# Tuning a helical minibinder against a response regulatory domain

A proline sits in a loop of the target, a response regulatory domain-containing protein, presenting its nonpolar ring to both helices of a 92-residue minibinder. Around it lie charged loop residues and a helix bearing hydrophobic and acidic side chains.

Target sequence: MPAEILIIEDNPMNMELARDLLESRGYRVREAVTALEGIESIHASLPDLVLMDIQLPGMDGLSATRLLRQDENLKDLIIIALTAHAMKGDEQKVMEAGCNGYMSKPIDTRLFHATIARFLKEKETRSQSGNGI

Starting binder: MTDAERAERIRIVLEKLDGLSDAINAVVAYFEAISDASEGGPTPAESRAYMALVDFLSAQYQGYVAVLIPLRREQKAAERRARRRHGLHPPR

Predicted complex (target, then binder):
């Protein structure tokens, strides 16, 4: 069964590009255009990984991440932040909010694929070796 | 357009997107470094030049995304046709 990735992004062009890149590698994709919609989607069905745009109107992506991390059942959910550009201090804010990693926009397609694959492989390895936990 | 020609065009467009991403990130990083080194921050002329360059590169990036999406749509359609042909009408 292919991995399922939830994209939380309000910009239609950014959403289309991210979906296209993920589907080209065989992933299943869910979309949410607001942080609240994304949180509801996660609670309804746990995705394998979340791409969280930080610059969302209303509740922003860092606030959404902090809220998700308050749920003990979501402590292992992989959340990768998408941010407009990697400025000094942005990485620290992203990691402090509880993200597992981040990527800057505009997307570098090679780095995008490598990052997604790395986190999903780490999750799969931990699940398969869960004997003793 | 043949399947091979379409695949080559997609490869080229992806290379252009990555090159533009690299260029934009480099321009942003350079301007931030210069701005941090300046006592009064960047001049209005420097800010205008920076914004114009980033806007131009970003427009090019968006243009290549607009080319990529229909090429991918056609690629997926061609792959679906090939699967139906193989499964329903074996090659002769």
């Amino acid at each position: 069964m292919p991995a399922e990735i939830l994209i939380i992004e309000d910009n239609p062009m950014n959403m289309e590009l991210a979906r296209d890149l993920l589907e080209s590698r065989g992933y299943r994709v869910r979309e949410a255009v607001t942080a609240l919609e994304g949180i509801e989607s996660i609670h309804a069905s746990l995705p394998d990984l979340v791409l969280m745009d930080i610059q969302l109107p209303g509740m922003d992506g860092l606030s959404a991440t902090r809220l998700l991390r308050q749920d003990e059942n979501l402590k292992d959910l992989i959340i990768i932040a998408l941010t407009a550009h990697a400025m000094k201090g942005d990485e620290q804010k992203v990691m402090e909010a509880g993200c597992n990693g981040y990527m800057s926009k505009p997307i570098d397609t090679r780095l995008f694929h490598a990052t997604i694959a790395r986190f999903l492989k780490e999750k799969e390895t931990r699940s398969q070796s869960g004997n003793g936990i | 357009m043949t399947d091979a020609e379409r695949a080559e065009r997609i490869r080229i467009v992806l290379e252009k997107l990555d090159g533009l991403s690299d260029a934009i990130n480099a321009v942003v990083a350079y301007f931030e470094a210069i701005s941090d080194a300046s006592e009064g921050g960047p001049t209005p002329a420097e800010s205008r030049a920076y914004m114009a360059l980033v806007d131009f590169l970003s427009a090019q990036y968006q243009g290549y995304v607009a080319v990529l999406i229909p090429l991918r749509r056609e690629q997926k359609a061609a792959e679906r046709r090939a699967r139906r042909r193989h499964g329903l009408h074996p090659p002769r």

All complexes here are computer models, and every binding outcome is a prediction drawn from them. Each variant carries a substitution in the binder and is compared with the parent, the best design up to that point.

## Q to M at position 62

Replacing Q with M at position 62, in helix 2, is expected to enhance affinity. Both side chains lie against target M13, but methionine probably suits this nonpolar neighbor better than an amide does. Elsewhere, binder S58 gains contact with target P106, and binder D18 rearranges its loop contacts. This variant becomes the parent.

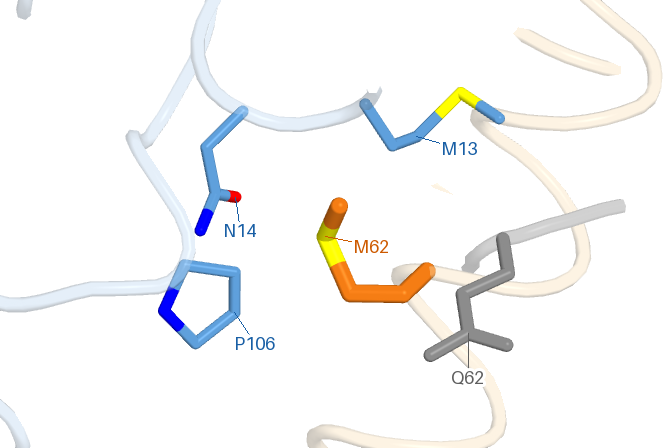
Q to M at position 62, with the old side chain gray, the new one orange, and target M13, N14 and P106 blue. The close-ups each come from a single predicted structure, whose polar contacts are dashed; the description keeps to bonds found in a majority of the models.

## S to T at position 58

Predicted affinity rises again with S to T at position 58. Either residue touches target P106 from helix 2, and threonine's extra methyl group may fit the proline ring more snugly. T58 is carried forward with M62.

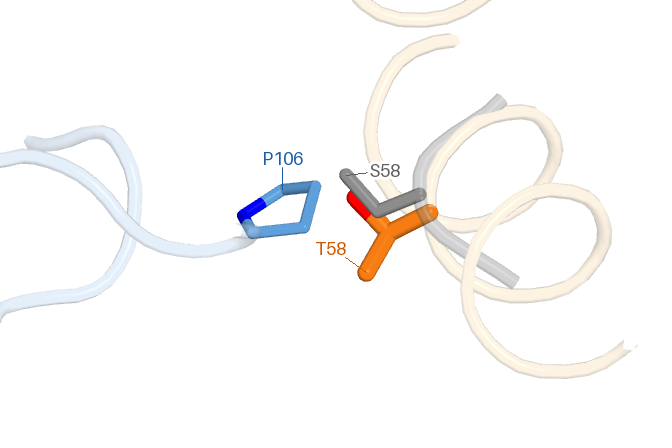
S to T at position 58, beside target P106.

## I to Y at position 69

I to Y at position 69 is expected to reduce affinity sharply. Isoleucine rests against target E16 and L17, whereas the tyrosine variant cannot be placed reliably. Its ring may be too bulky for the space between binder and target helices.

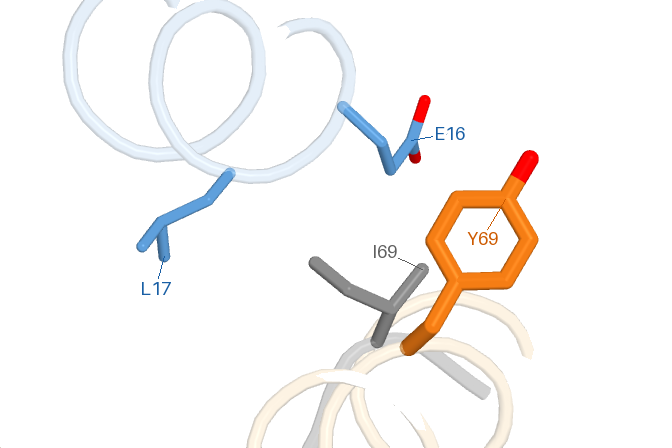
I to Y at position 69, with target E16 and L17.

## Y to Q at position 61

Lower affinity is expected from Y to Q at position 61. The helix 2 tyrosine contacts target P106 and hydrogen-bonds to the backbone of target I107. Glutamine preserves both interactions and reaches target L17, but the binder shifts. The hydrogen bond apparently cannot stand in for the whole tyrosine.

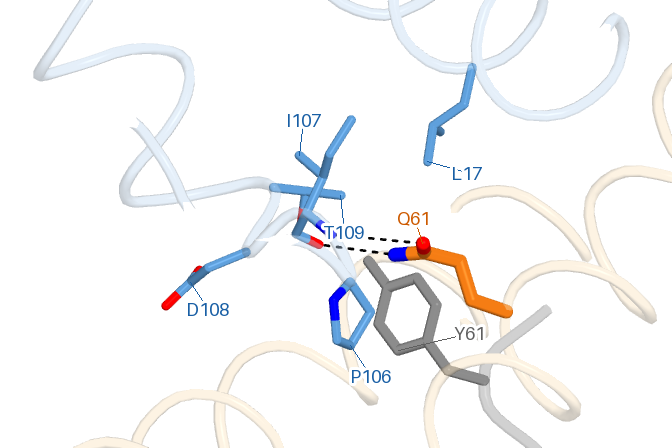
Y to Q at position 61, among target L17, P106 and I107.

## R to G at position 72

A large loss of affinity is predicted for R to G at position 72. Arginine forms a salt bridge with target D20, which glycine only grazes, and the binder moves, also losing the bridge from its K76 to D20. Lost charge pairing is a likely cause, and glycine may loosen helix 2.

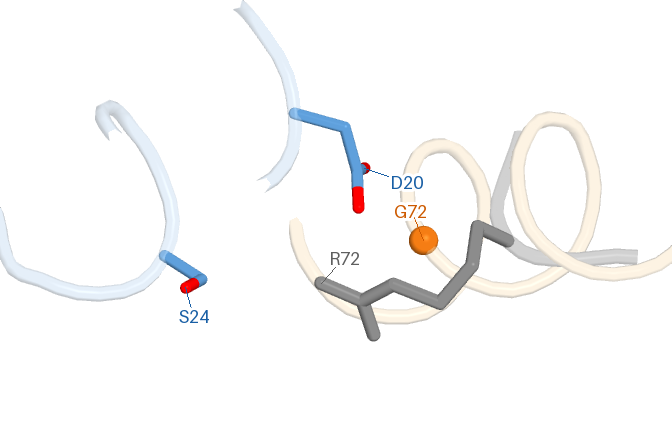
R to G at position 72, near target D20 and S24.

## Y to L at position 61

Changing Y to L at position 61 is expected to reduce affinity greatly, and no dependable binding arrangement emerges. Leucine's side chain cannot hydrogen-bond to the target's I107 backbone, which may be why it fares worse than glutamine.

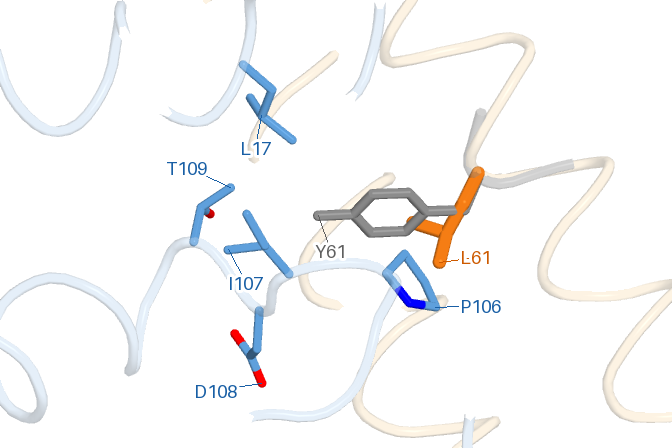
Y to L at position 61, with the variant laid onto the parent's pose near target L17, P106 and I107.

## K to Y at position 76

K to Y at position 76 lowers predicted affinity. In the parent, this helix 2 lysine forms salt bridges with target D20 and E23, while tyrosine finds no lasting partner. The acidic patch seems to favor a positive charge.

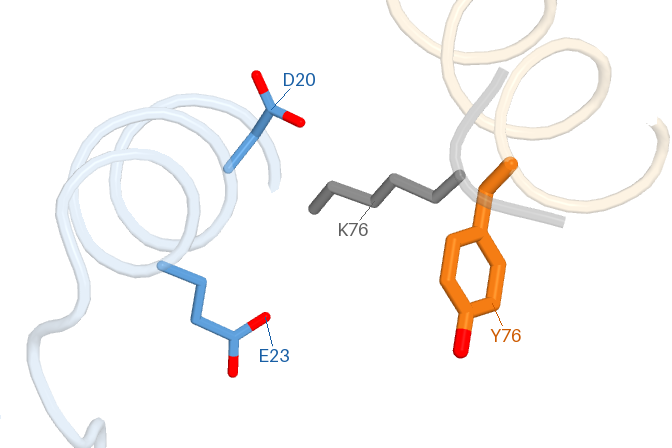
K to Y at position 76, with target D20 and E23.

## Y to W at position 61

With Y to W at position 61, affinity is expected to fall. Tryptophan touches target L17, P106 and I107 but loses the backbone hydrogen bond. Together, the substitutions here suggest that tyrosine's value lies in combining a ring with a well-placed polar group.

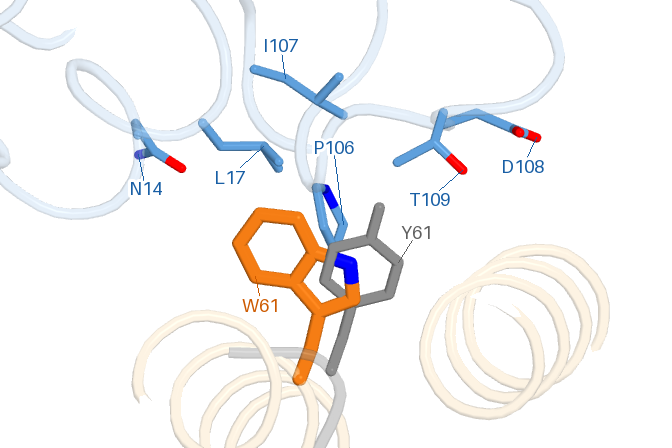
Y to W at position 61, among target N14, L17, P106 and I107.

## I to Y at position 24

In helix 1, I to Y at position 24 is expected to reduce affinity. Tyrosine keeps isoleucine's contact with target P106 and adds a hydrogen bond to the backbone of target K105. These contacts do not explain the decline, a reminder that an added bond need not help.

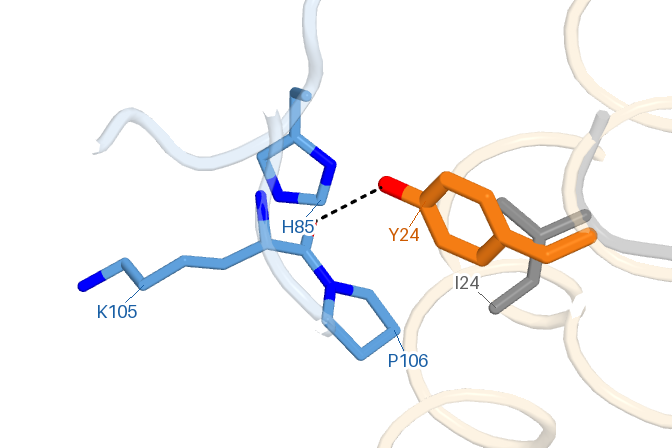
I to Y at position 24, near target H85, K105 and P106.

## F to Y at position 31

Predicted affinity is essentially unchanged by F to Y at position 31. The helix 1 phenylalanine only brushes target M87, and tyrosine makes no consistent contact, so little seems to be at stake. The parent keeps F31.

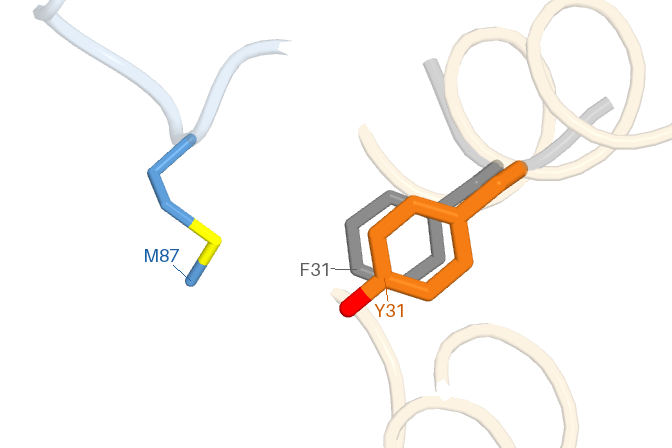
F to Y at position 31, with target M87.

## Y to T at position 50

Y to T at position 50 is expected to reduce affinity substantially. Tyrosine skims target H85 and A86, threonine has no stable contact, and binder V54 loses touch with H85. Such light contacts hardly account for so large an effect, though the ring might help support helix 2.

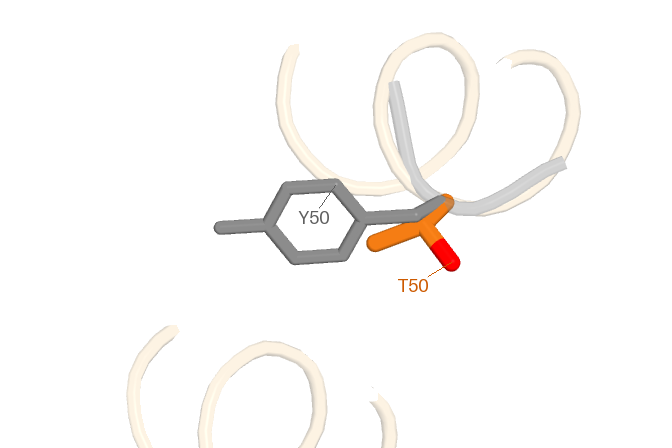
Y to T at position 50, with the parent laid onto the variant's pose and no target residue close enough to draw.

## L to V at position 68

Modeled affinity drops steeply with L to V at position 68. Leucine has only a glancing contact with target L17, which valine loses. That alone explains little, but valine's shorter, beta-branched side chain may be less suited to helix 2.

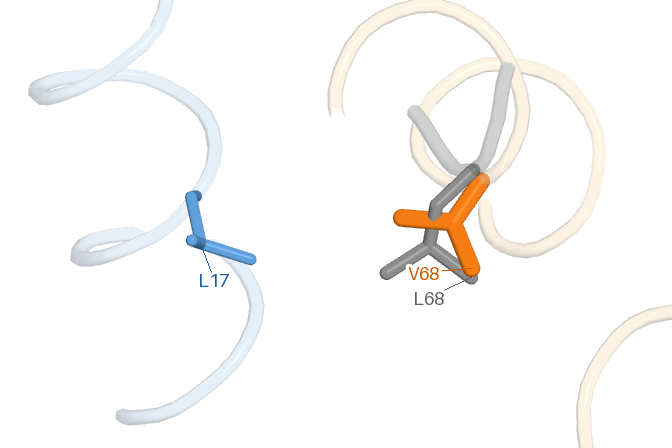
L to V at position 68, near target L17.

## D to W at position 22

D to W at position 22 is expected to leave affinity about the same. The salt bridge from helix 1 to target R110 disappears, and tryptophan finds no regular partner. New contacts between binder D18 and target D108 and T109 may compensate. D22 stays in the parent.

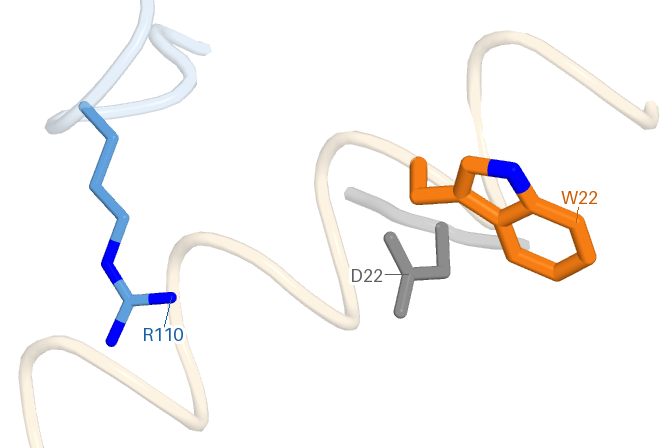
D to W at position 22, beside target R110.

## S to D at position 21

Much weaker affinity is expected from S to D at position 21. The small helix 1 serine sits against target D108, and the aspartate variant has no trustworthy placement. Repulsion between neighboring carboxylates is a plausible reason.

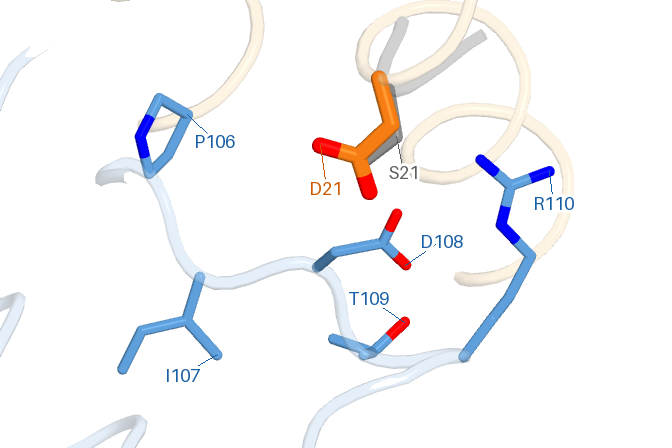
S to D at position 21, along the target loop from P106 to R110.

## R to D at position 73

Switching R to D at position 73 is expected to reduce affinity severely. The helix 2 arginine pairs with target E16, whereas aspartate holds no contact, and binder K76 also loses its bridge to target D20. The reversal probably turns attraction to this acidic surface into repulsion.

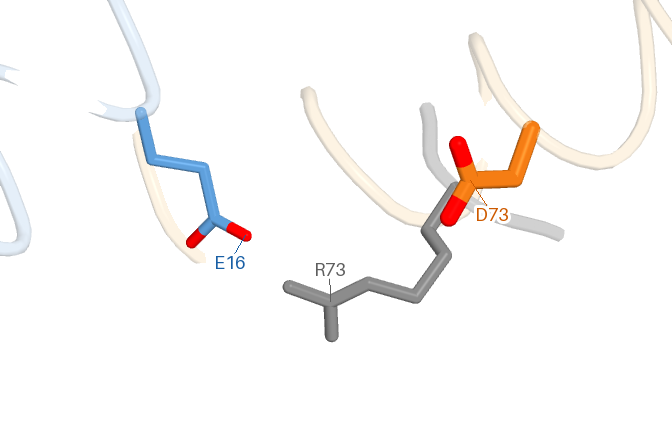
R to D at position 73, with target E16.

## V to I at position 28

V to I at position 28 brings a large predicted loss of affinity. Valine nestles against target H85 from helix 1, while isoleucine gives up that contact and merely grazes target M87. Even an extra methylene group may be too much for this spot.

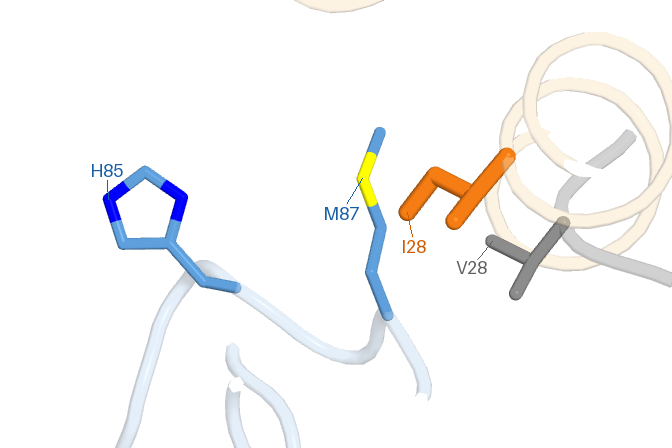
V to I at position 28, near target H85 and M87.

## N to H at position 25

Affinity is expected to decline with N to H at position 25, in helix 1. A faint contact with target D108 gives way to faint ones with target S104 and P106. Binder E32 gains contacts, but binder D22 comes near the like-charged D108, so the cause is unclear.

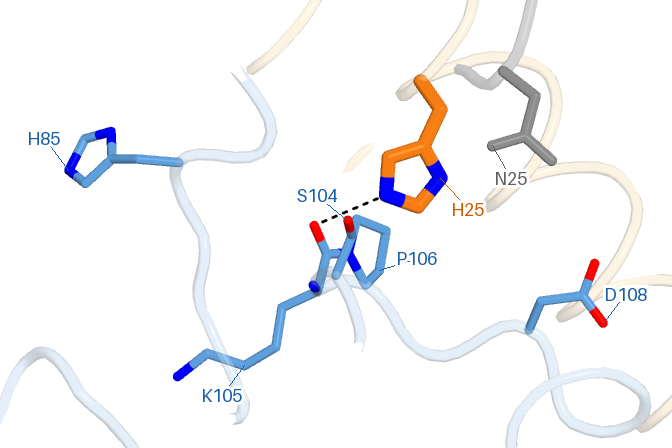
N to H at position 25, among target S104, P106 and D108.

## I to L at position 69

I to L at position 69 is expected to enhance affinity. Leucine retains the contacts with target E16 and L17 and also reaches target M13. Binder R73 settles against E16, although binder K76 loses its bridge to target E23. Given tyrosine's result here, different branching at the same size seems more useful than added bulk. L69 is kept.

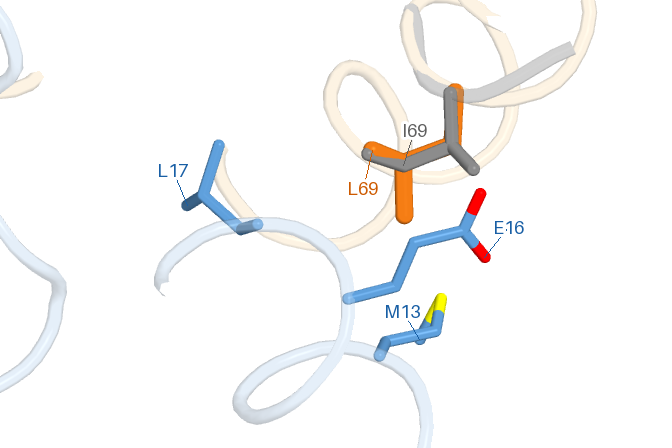
I to L at position 69, with target M13, E16 and L17.

## The resulting design

The best design overall combines Q to M at position 62, S to T at position 58 and I to L at position 69. It is expected to have far higher affinity than the starting binder, and its interface is modeled with confidence.

Final binder: MTDAERAERIRIVLEKLDGLSDAINAVVAYFEAISDASEGGPTPAESRAYMALVDFLTAQYMGYVAVLLPLRREQKAAERRARRRHGLHPPR

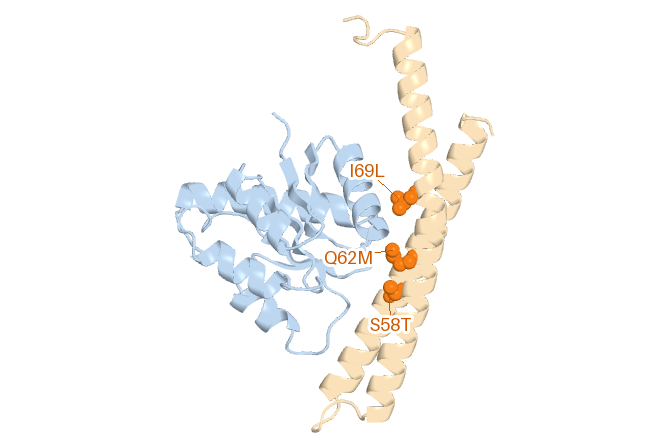
The final complex, with the target pale blue, the binder pale orange, and side chains that differ from the start as orange spheres.

## What this target wants from a binder

The predictions favor a closely fitted, largely nonpolar center. Binder I24, T58 and Y61 surround target P106, with tyrosine also supplying a hydrogen bond to the target's I107 backbone. Binder M62, V65 and L69 cover target M13 and L17, while compact valines at binder positions 28 and 54 meet target H85.

Along the target's acidic helix, the models prefer positive side chains, with binder R72, R73 and K76 facing target E16 and D20. Opposite target D108, they favor a small, neutral residue at binder position 21.

They argue against negative charge at binder positions 21 and 73, larger residues at 24, 25, 28 and 69, and shortening binder Y50 or L68, however light their contacts look. Positions 22 and 31 tolerate the substitutions tried, with no predicted gain.